User: How does an antibody grip a surface where hydrophobic side chains lie among acidic ones, so that covering the former risks burying charge? My target is a plasmid stabilization system protein from Aquificae, and my binder is an Fv.

Target: MYKLLISEVAEKDLEKFSVDERIFIAEKLKYLAENFEVLKRTKKVKKLQGYDNYYRFIISRKIRAIFETEDNKLIILILRVGKRKDIYKDLDL

Starting Fv: VH: EVQLVQSGAEVKKPGESLKISCKGSGYDLTQYDVAWVRQMPGKGLEWMGMINMPFLVPRYSPSFQGQVTISADKSITTAYLQWSSLKASDTAMYYCARHPRFRSDGEQYWGQGTLVTVSS VL: DIVMTQTPLSSPVTLGQPASISCRSSQSLLNSKGNNLLSWLQQRPGQPPRLLIYKASNRASGVPDRFSGSGAGTDFTLKISRVEAEDVGVYYCMQLLQLPYTFGGGTKVEIK

Predicted complex (target, then binder):
Amino acid sequence: MYKLLISEVAEKDLEKFSVDERIFIAEKLKYLAENFEVLKRTKKVKKLQGYDNYYRFIISRKIRAIFETEDNKLIILILRVGKRKDIYKDLDL
Amino acid sequence: EVQLVQSGAEVKKPGESLKISCKGSGYDLTQYDVAWVRQMPGKGLEWMGMINMPFLVPRYSPSFQGQVTISADKSITTAYLQWSSLKASDTAMYYCARHPRFRSDGEQYWGQGTLVTVSS
Amino acid sequence: DIVMTQTPLSSPVTLGQPASISCRSSQSLLNSKGNNLLSWLQQRPGQPPRLLIYKASNRASGVPDRFSGSGAGTDFTLKISRVEAEDVGVYYCMQLLQLPYTFGGGTKVEIK
């Protein structure tokens, strides 16, 4: 089971969501950490092209998280959380 | 050609603030991690931390957590290393380095270094 | 943190003779894709480091074929088949498997 960490940048991202949305997002991120090995074989988790350890997680139809893993530490670090239209804006994906 | 160009040498007194820069350029500048490495006079290399340029998320070595601030301005492809209050023990050469999207790839680029001298 | 131990600390070498530098990590550097995430860097006097070898055995672009890397897991070697004057400097191993990334203590290669 992976340990879930949230970056300071992702915590600021979360402030842009309502309380209900933040609760939902937190539940989905916990689900990701508990089930990462299974989820990484599904469409819910996609490795970002051109990167070793950066991933996108589908939280809902409109909400995504970008996260990083550390191969040997069983750590998931949430880098960004945002709406699909915004989270990829500056990425070449 | 990928290049990392660092700001010039600095001579400071203890207690002063400092922000040094590392500007990247080249034809295929996209999303890379930029690291900062310290080399104290006559000593080896120490990894201080990095900033994730695509997402602007800094990561720190435990030894440097809370001692420096790593930041970036994505619009000008520039990373920064900053001290709020310099100490004499901060005297060192500081390098920036850029890893490719795949950390294991054979493309690794280094800046020319910024010598920081802090003397009382 | 992964500790990287280099030996020797200093390697004086006669021109044209081989040099061999050892690096040992406190844990395996093998990733899930089967790559050993170990790099070798060269720092000539007064210059920034430059990449010589990545993934334990791959030469970076522009690195002469007299440089070779070998090893796996926790034990790695950099060899210079015939040392030239321009090879004087300090050589570092660096692990890129997990944060914080860490360097070996360095090996000074010099001409005797």

Expert: It needs both nonpolar packing and polar partners. At the start, HC Phe55 lies against target Leu48, Tyr54, Ile66, Leu79, Arg80 and Leu91, while HC Arg59 pairs with target Glu68 and Glu70. HC and LC mark the binder's heavy and light chains, and residues without either label belong to the target. Numbering is sequential along each chain, not by an antibody scheme. All structures, gains, losses and neutral effects here are computed, not measured.

User: Is HC p.Phe55Tyr/p.Arg59Ala likely to strengthen binding?

Expert: No, it probably weakens it relative to the parent, meaning the best design so far. Tyrosine adds a hydroxyl in a largely hydrophobic spot, and alanine cannot form arginine's salt bridges. Either CDR-H2 change could hurt, but the variant cannot be placed reliably on the target, so its contacts are unknown.

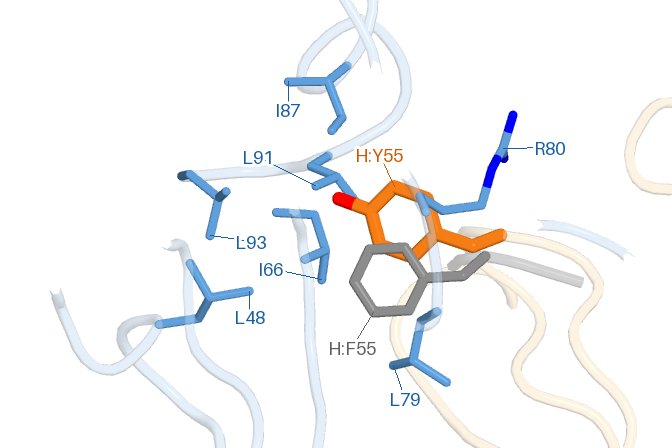
HC p.Phe55Tyr overlaid on the parent's pose, with the old side chain gray, the new one orange and target residues, including Leu48, Ile66 and Leu79, blue. Dashes in these pictures mark polar contacts in a single prediction; some don't hold up in repeat predictions, and the text doesn't count them.

User: I'm deciding whether to order HC p.Phe102Lys. Does it bind better or worse than the parent?

Expert: Better; predicted binding improves greatly, and this becomes the parent. Both side chains at this CDR-H3 position rest against Gly50, Tyr51 and Asp52. Elsewhere, HC Pro54 gains contact with Leu91 and HC Gln31 loses a hydrogen bond to Tyr51. A flexible, polar side chain may suit this target loop better than a hydrophobic ring, though no salt bridge to Asp52 appears.

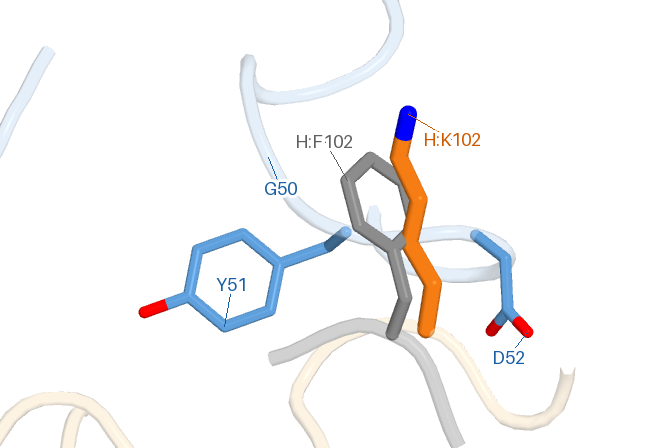
HC p.Phe102Lys beside target Gly50, Tyr51 and Asp52.

User: Should HC p.Arg59Lys be considered a gain-of-binding variant?

Expert: No, it is predicted to lose binding. Lysine keeps the salt bridge to Glu68 but gives up Glu70 and the packing against Leu77. HC Asn52 also loses Tyr54, and HC Pro54 loses Leu91. Positive charge alone seems insufficient, perhaps because it takes arginine's broad guanidinium group to span both glutamates.

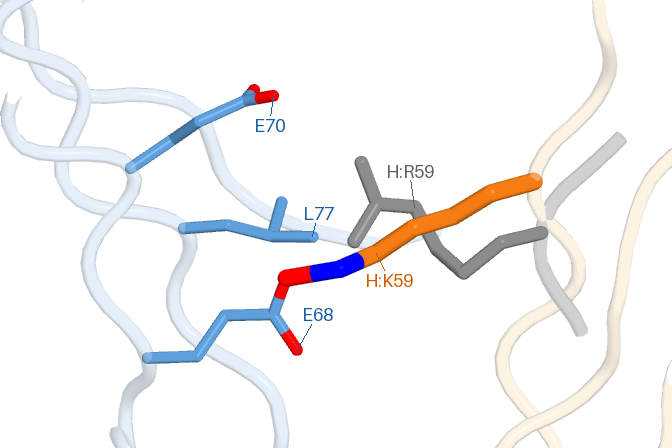
HC p.Arg59Lys with target Glu68, Glu70 and Leu77.

User: Does HC p.Asp33Trp leave affinity intact?

Expert: No, predicted affinity drops. This CDR-H1 aspartate hydrogen-bonds to Tyr54, whereas tryptophan lies against Tyr51 and Tyr54. Neighbouring contacts rearrange: HC Asn52 stops packing against Tyr54, and HC Arg101 leaves Gly50 while gaining a salt bridge to Asp92. Tyr54 apparently does better with a small hydrogen-bond acceptor here than with added bulk.

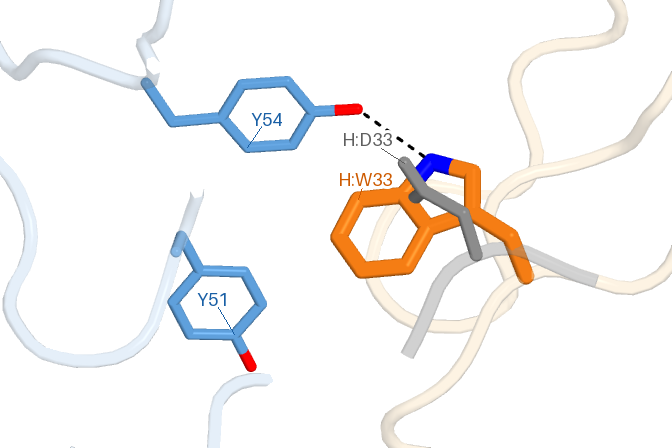
HC p.Asp33Trp with target Tyr51 and Tyr54.

User: Give me a call on HC p.Lys102Leu: keep, cut, or indifferent?

Expert: Cut; modelled binding worsens sharply. Lysine lies along Gly50, Tyr51 and Asp52, while the leucine variant has no dependable binding geometry. With leucine and phenylalanine both far behind lysine, the position seems to disfavor hydrophobic side chains.

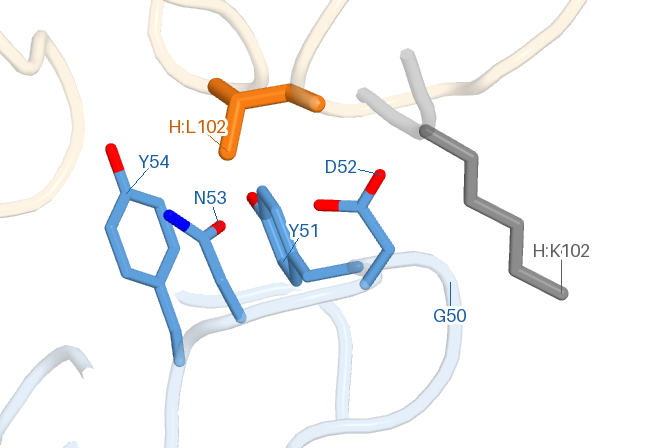
HC p.Lys102Leu overlaid on the parent's pose, beside target Gly50 through Tyr54.

User: Is HC p.Asn52Ile/p.Arg101Trp likely to strengthen binding?

Expert: No, it probably weakens it a great deal. In the parent, HC Asn52 touches and hydrogen-bonds to Tyr54, while HC Arg101 in CDR-H3 bonds to the Gln49 backbone and lies over Gly50 and Tyr51. The variant's placement is uncertain. Losing polar contacts is a plausible cause, but this step cannot divide the blame.

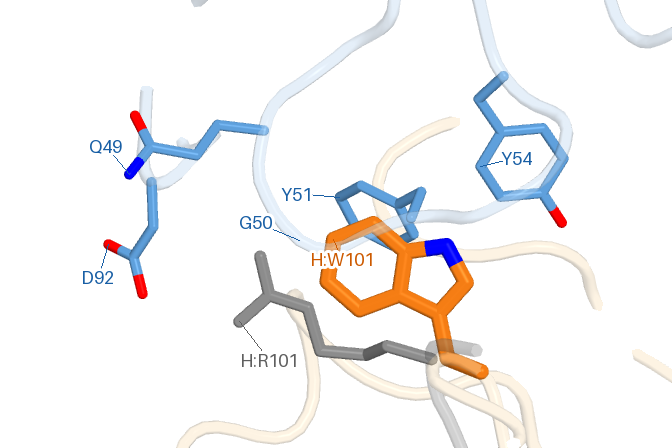
HC p.Arg101Trp overlaid on the parent's pose, near target Gln49, Gly50, Tyr51 and Asp92.

User: Before I order HC p.Arg101Gly, does it bind better or worse than the parent?

Expert: Worse; predicted binding drops steeply. Glycine keeps none of arginine's contacts with Gln49, Gly50 and Tyr51. HC Lys102 finds new contacts but stops packing against Asp52, and HC Arg103 loses its backbone hydrogen bond to that residue. The arginine probably both grips the target and helps position CDR-H3.

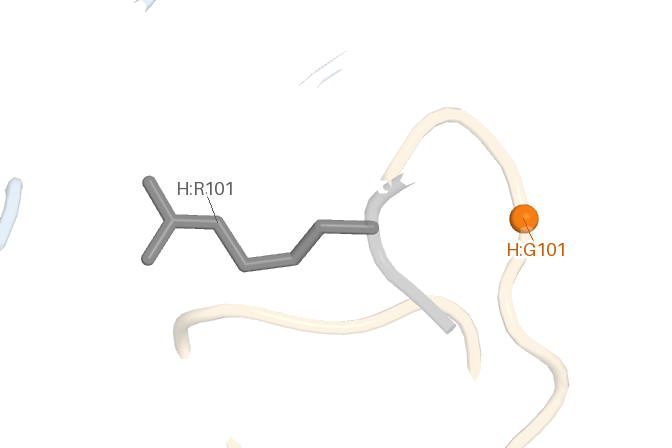
HC p.Arg101Gly, with the parent overlaid on the variant's pose and no target residue near enough to draw.

User: Does HC p.Glu107Leu count as a gain-of-binding variant?

Expert: Yes, it gains binding in the prediction and becomes the parent, retaining HC Lys102. Neither side chain at this CDR-H3 position makes lasting contact with the target, so contacts do not explain the gain. Removing a negative charge might help against an acidic site, but that is conjecture.

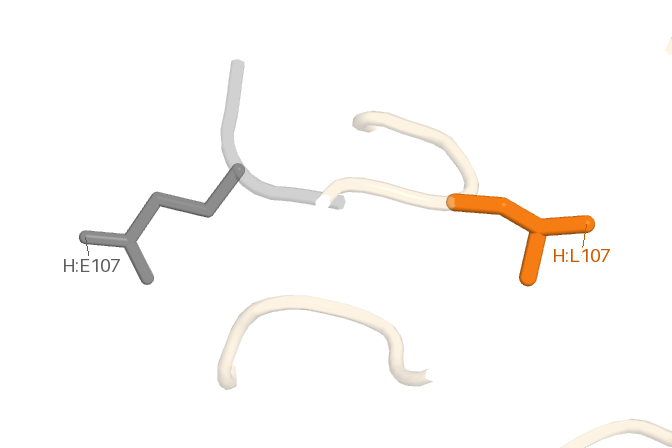
HC p.Glu107Leu, with the parent overlaid on the variant's pose and no target residue within drawing range.

User: Does HC p.Asn52Phe/LC p.Gln98His leave affinity intact?

Expert: No, computed affinity drops. HC Phe52 reaches Tyr51 and Leu79 as well as Tyr54. In CDR-L3, LC His98 stays against Lys73 but exchanges a hydrogen bond to Asn72 for bonds to Glu70 and the Asp71 backbone. The binder shifts, and HC Gln31 loses contacts with Asp90, Leu91 and Asp92. That cost may outweigh the new contacts, though neither change is isolated.

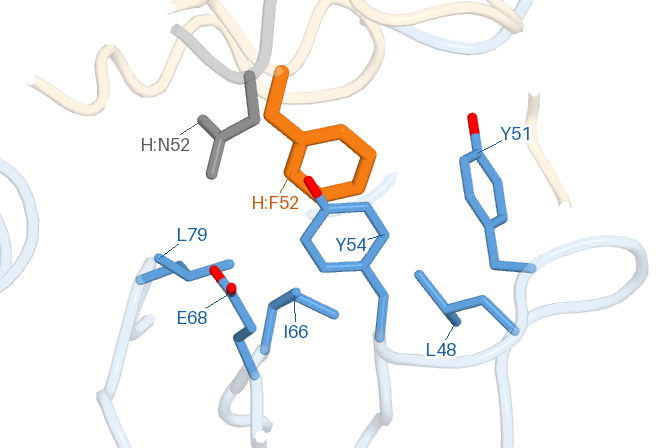
HC p.Asn52Phe among target residues including Tyr51, Tyr54 and Leu79.

User: What's your call on LC p.Ala60Phe: keep, cut, or indifferent?

Expert: Indifferent; predicted binding is flat, and the parent stays. Neither alanine nor phenylalanine at this CDR-L2 position consistently reaches the target, so the ring presumably has nothing to engage.

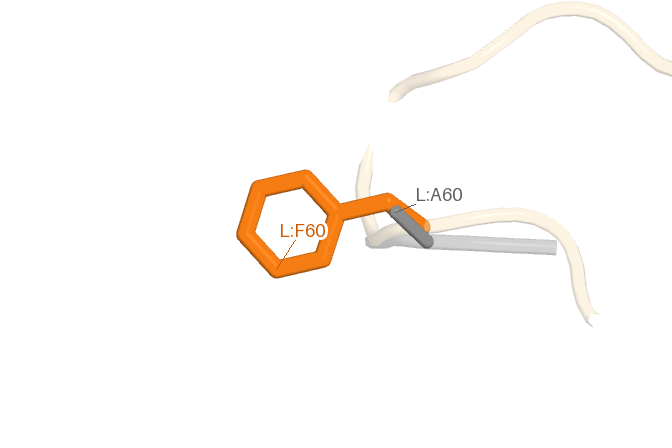
LC p.Ala60Phe, with no target residue close enough to show.

User: Is HC p.Ser104Gly likely to strengthen binding?

Expert: No, it probably weakens it. This CDR-H3 serine hydrogen-bonds to Asp52 through both its backbone and its hydroxyl, whereas glycine only grazes it. HC Gln31 also loses Leu91, HC Val57 loses Ser7, and HC Arg101 loses a bond to the Asp92 backbone. A small hydrogen-bond donor seems well matched to Asp52.

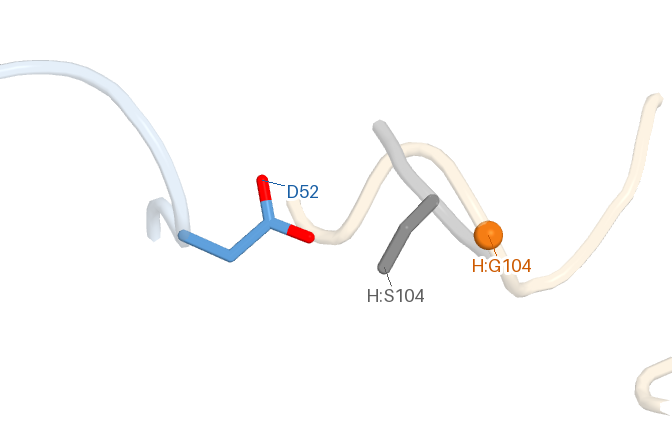
HC p.Ser104Gly beside target Asp52.

User: I'm considering ordering HC p.Asn52Pro/LC p.Leu99Ile. Does it bind better or worse than the parent?

Expert: Neither, it is predicted to be about the same, so it is not carried forward. Proline preserves the packing against Tyr54, although HC Phe55 loses contact with Arg80. In CDR-L3, LC Ile99 keeps the hydrogen bond to Lys73. That bond uses the binder's backbone, which may explain why a similar side chain is tolerated.

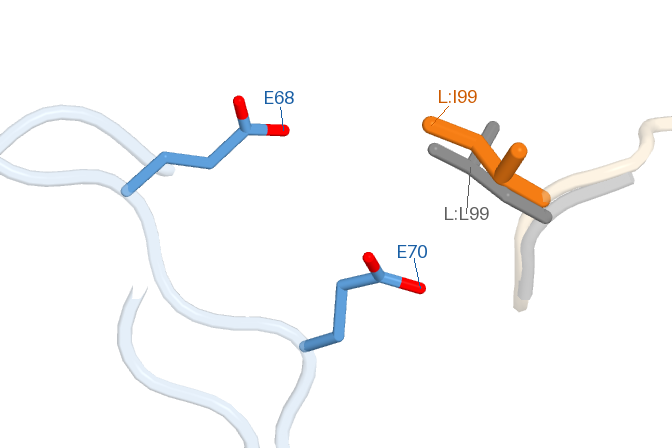
LC p.Leu99Ile with target Glu68 and Glu70.

User: Should HC p.Asp33Trp/p.Lys102His be considered a gain-of-binding variant?

Expert: No, it is expected to lose binding heavily. In the parent, HC Asp33 bonds to Tyr54 and HC Lys102 rests on Asp52, but the variant yields no trustworthy arrangement. The tryptophan alone did less harm in an earlier parent, suggesting that the shorter, mostly neutral histidine adds to the damage.

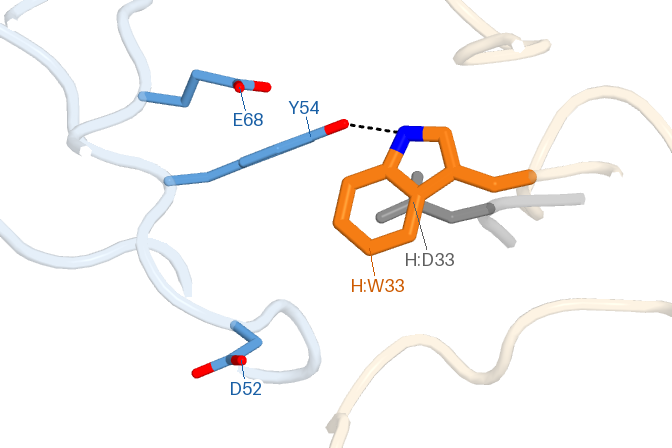
HC p.Asp33Trp with target Asp52, Tyr54 and Glu68.

User: Does HC p.Arg103Tyr leave affinity intact?

Expert: No, predicted affinity falls sharply. This CDR-H3 arginine forms a salt bridge with Glu68 and bonds to Asp52 through its own backbone. Tyrosine does neither and merely brushes Asp52, while HC Gln31 loses contacts along Asp90 to Asp92. A long cation is probably needed to reach and pair with Glu68.

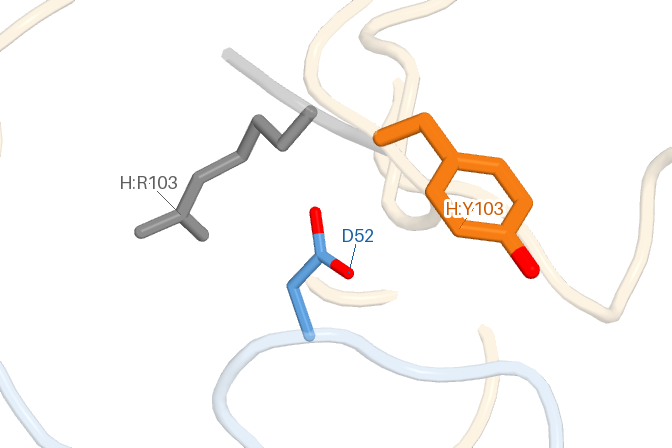
HC p.Arg103Tyr near target Asp52, with the parent overlaid on the variant's pose.

User: Give me a call on HC p.Gln31Lys/p.Lys102Glu: keep, cut, or indifferent?

Expert: Cut; computed binding worsens. In CDR-H1, HC Lys31 keeps its backbone bond to Tyr51 but loses glutamine's bonds to the Asp90 and Asp92 backbones and its packing against Leu91 and Asp92. HC Glu102 still touches Asp52 despite their like charges. Either change could be responsible. The loss is milder than with HC Leu102, hinting that polarity matters there beyond positive charge.

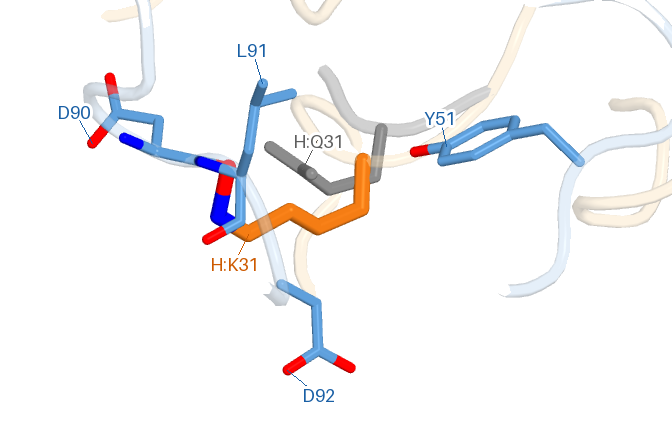
HC p.Gln31Lys with target Tyr51, Asp90, Leu91 and Asp92.

User: Is HC p.Leu56Gly/p.Pro100Gly likely to strengthen binding?

Expert: Yes, the prediction improves, and both changes are kept. Before and after, HC position 56 in CDR-H2 only skims Val9, and HC position 100 in CDR-H3 makes no persistent contact. Elsewhere, HC Arg101 gains a hydrogen bond to the Gln49 backbone and HC Arg103 gains one to Tyr54, although HC Lys74 approaches the like-charged Arg80. Glycine may let the loops settle more favorably, but neither change can be credited alone.

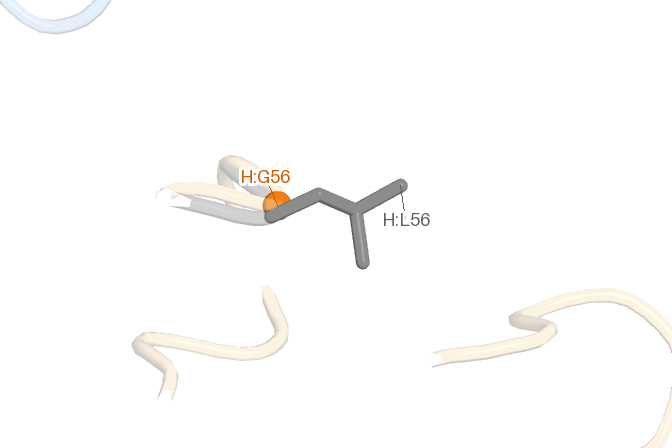
HC p.Leu56Gly, with no target residue near enough to draw.

User: Which design comes out best overall?

Expert: The one carrying HC p.Leu56Gly/p.Pro100Gly/p.Phe102Lys/p.Glu107Leu. It is predicted to bind far better than the start, and its interface is modelled with confidence.

Final Fv: VH: EVQLVQSGAEVKKPGESLKISCKGSGYDLTQYDVAWVRQMPGKGLEWMGMINMPFGVPRYSPSFQGQVTISADKSITTAYLQWSSLKASDTAMYYCARHGRKRSDGLQYWGQGTLVTVSS VL: DIVMTQTPLSSPVTLGQPASISCRSSQSLLNSKGNNLLSWLQQRPGQPPRLLIYKASNRASGVPDRFSGSGAGTDFTLKISRVEAEDVGVYYCMQLLQLPYTFGGGTKVEIK

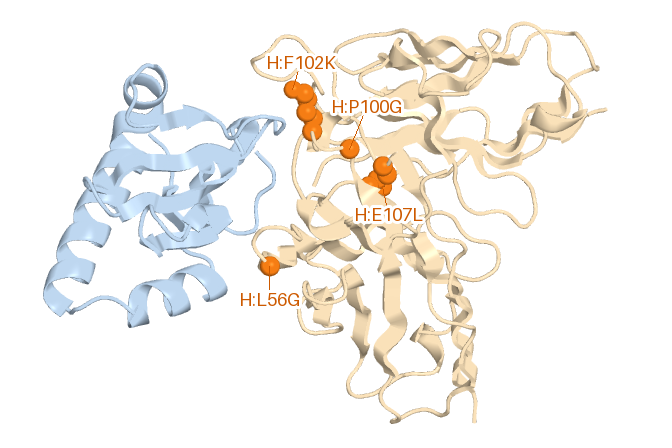
The whole final complex, with the target pale blue, the binder pale orange and side chains that differ from the start as orange spheres.

User: So what does this target want from a binder?

Expert: The predictions favor hydrophobic packing surrounded by well-placed polar groups. HC Pro54, HC Phe55 and HC Val57 together cover the patch containing Val9, Ile66, Leu79 and Leu91, though no step tests any of them alone. Arginine is favored at HC 59 for Glu68 and Glu70, at HC 103 for Glu68, and at HC 101 for the loop from Gln49 to Tyr51.

Around Asp52, the preferred partners are a flexible, polar lysine at HC 102 and a small donor, serine, at HC 104. HC Asp33 supplies a compact acceptor for Tyr54, and HC Gln31 holds the backbone at Asp90 and Asp92. CDR-L3 adds hydrogen bonds to Asn72 and Lys73.

The predictions argue against hydrophobic residues at HC 102, bulk at HC 33 and possibly HC 52, and replacing those arginines, even with lysine at HC 59. They also disfavor glycine where it removes a hydrogen-bonding side chain, while leaving room for it at loop positions that scarcely meet the target.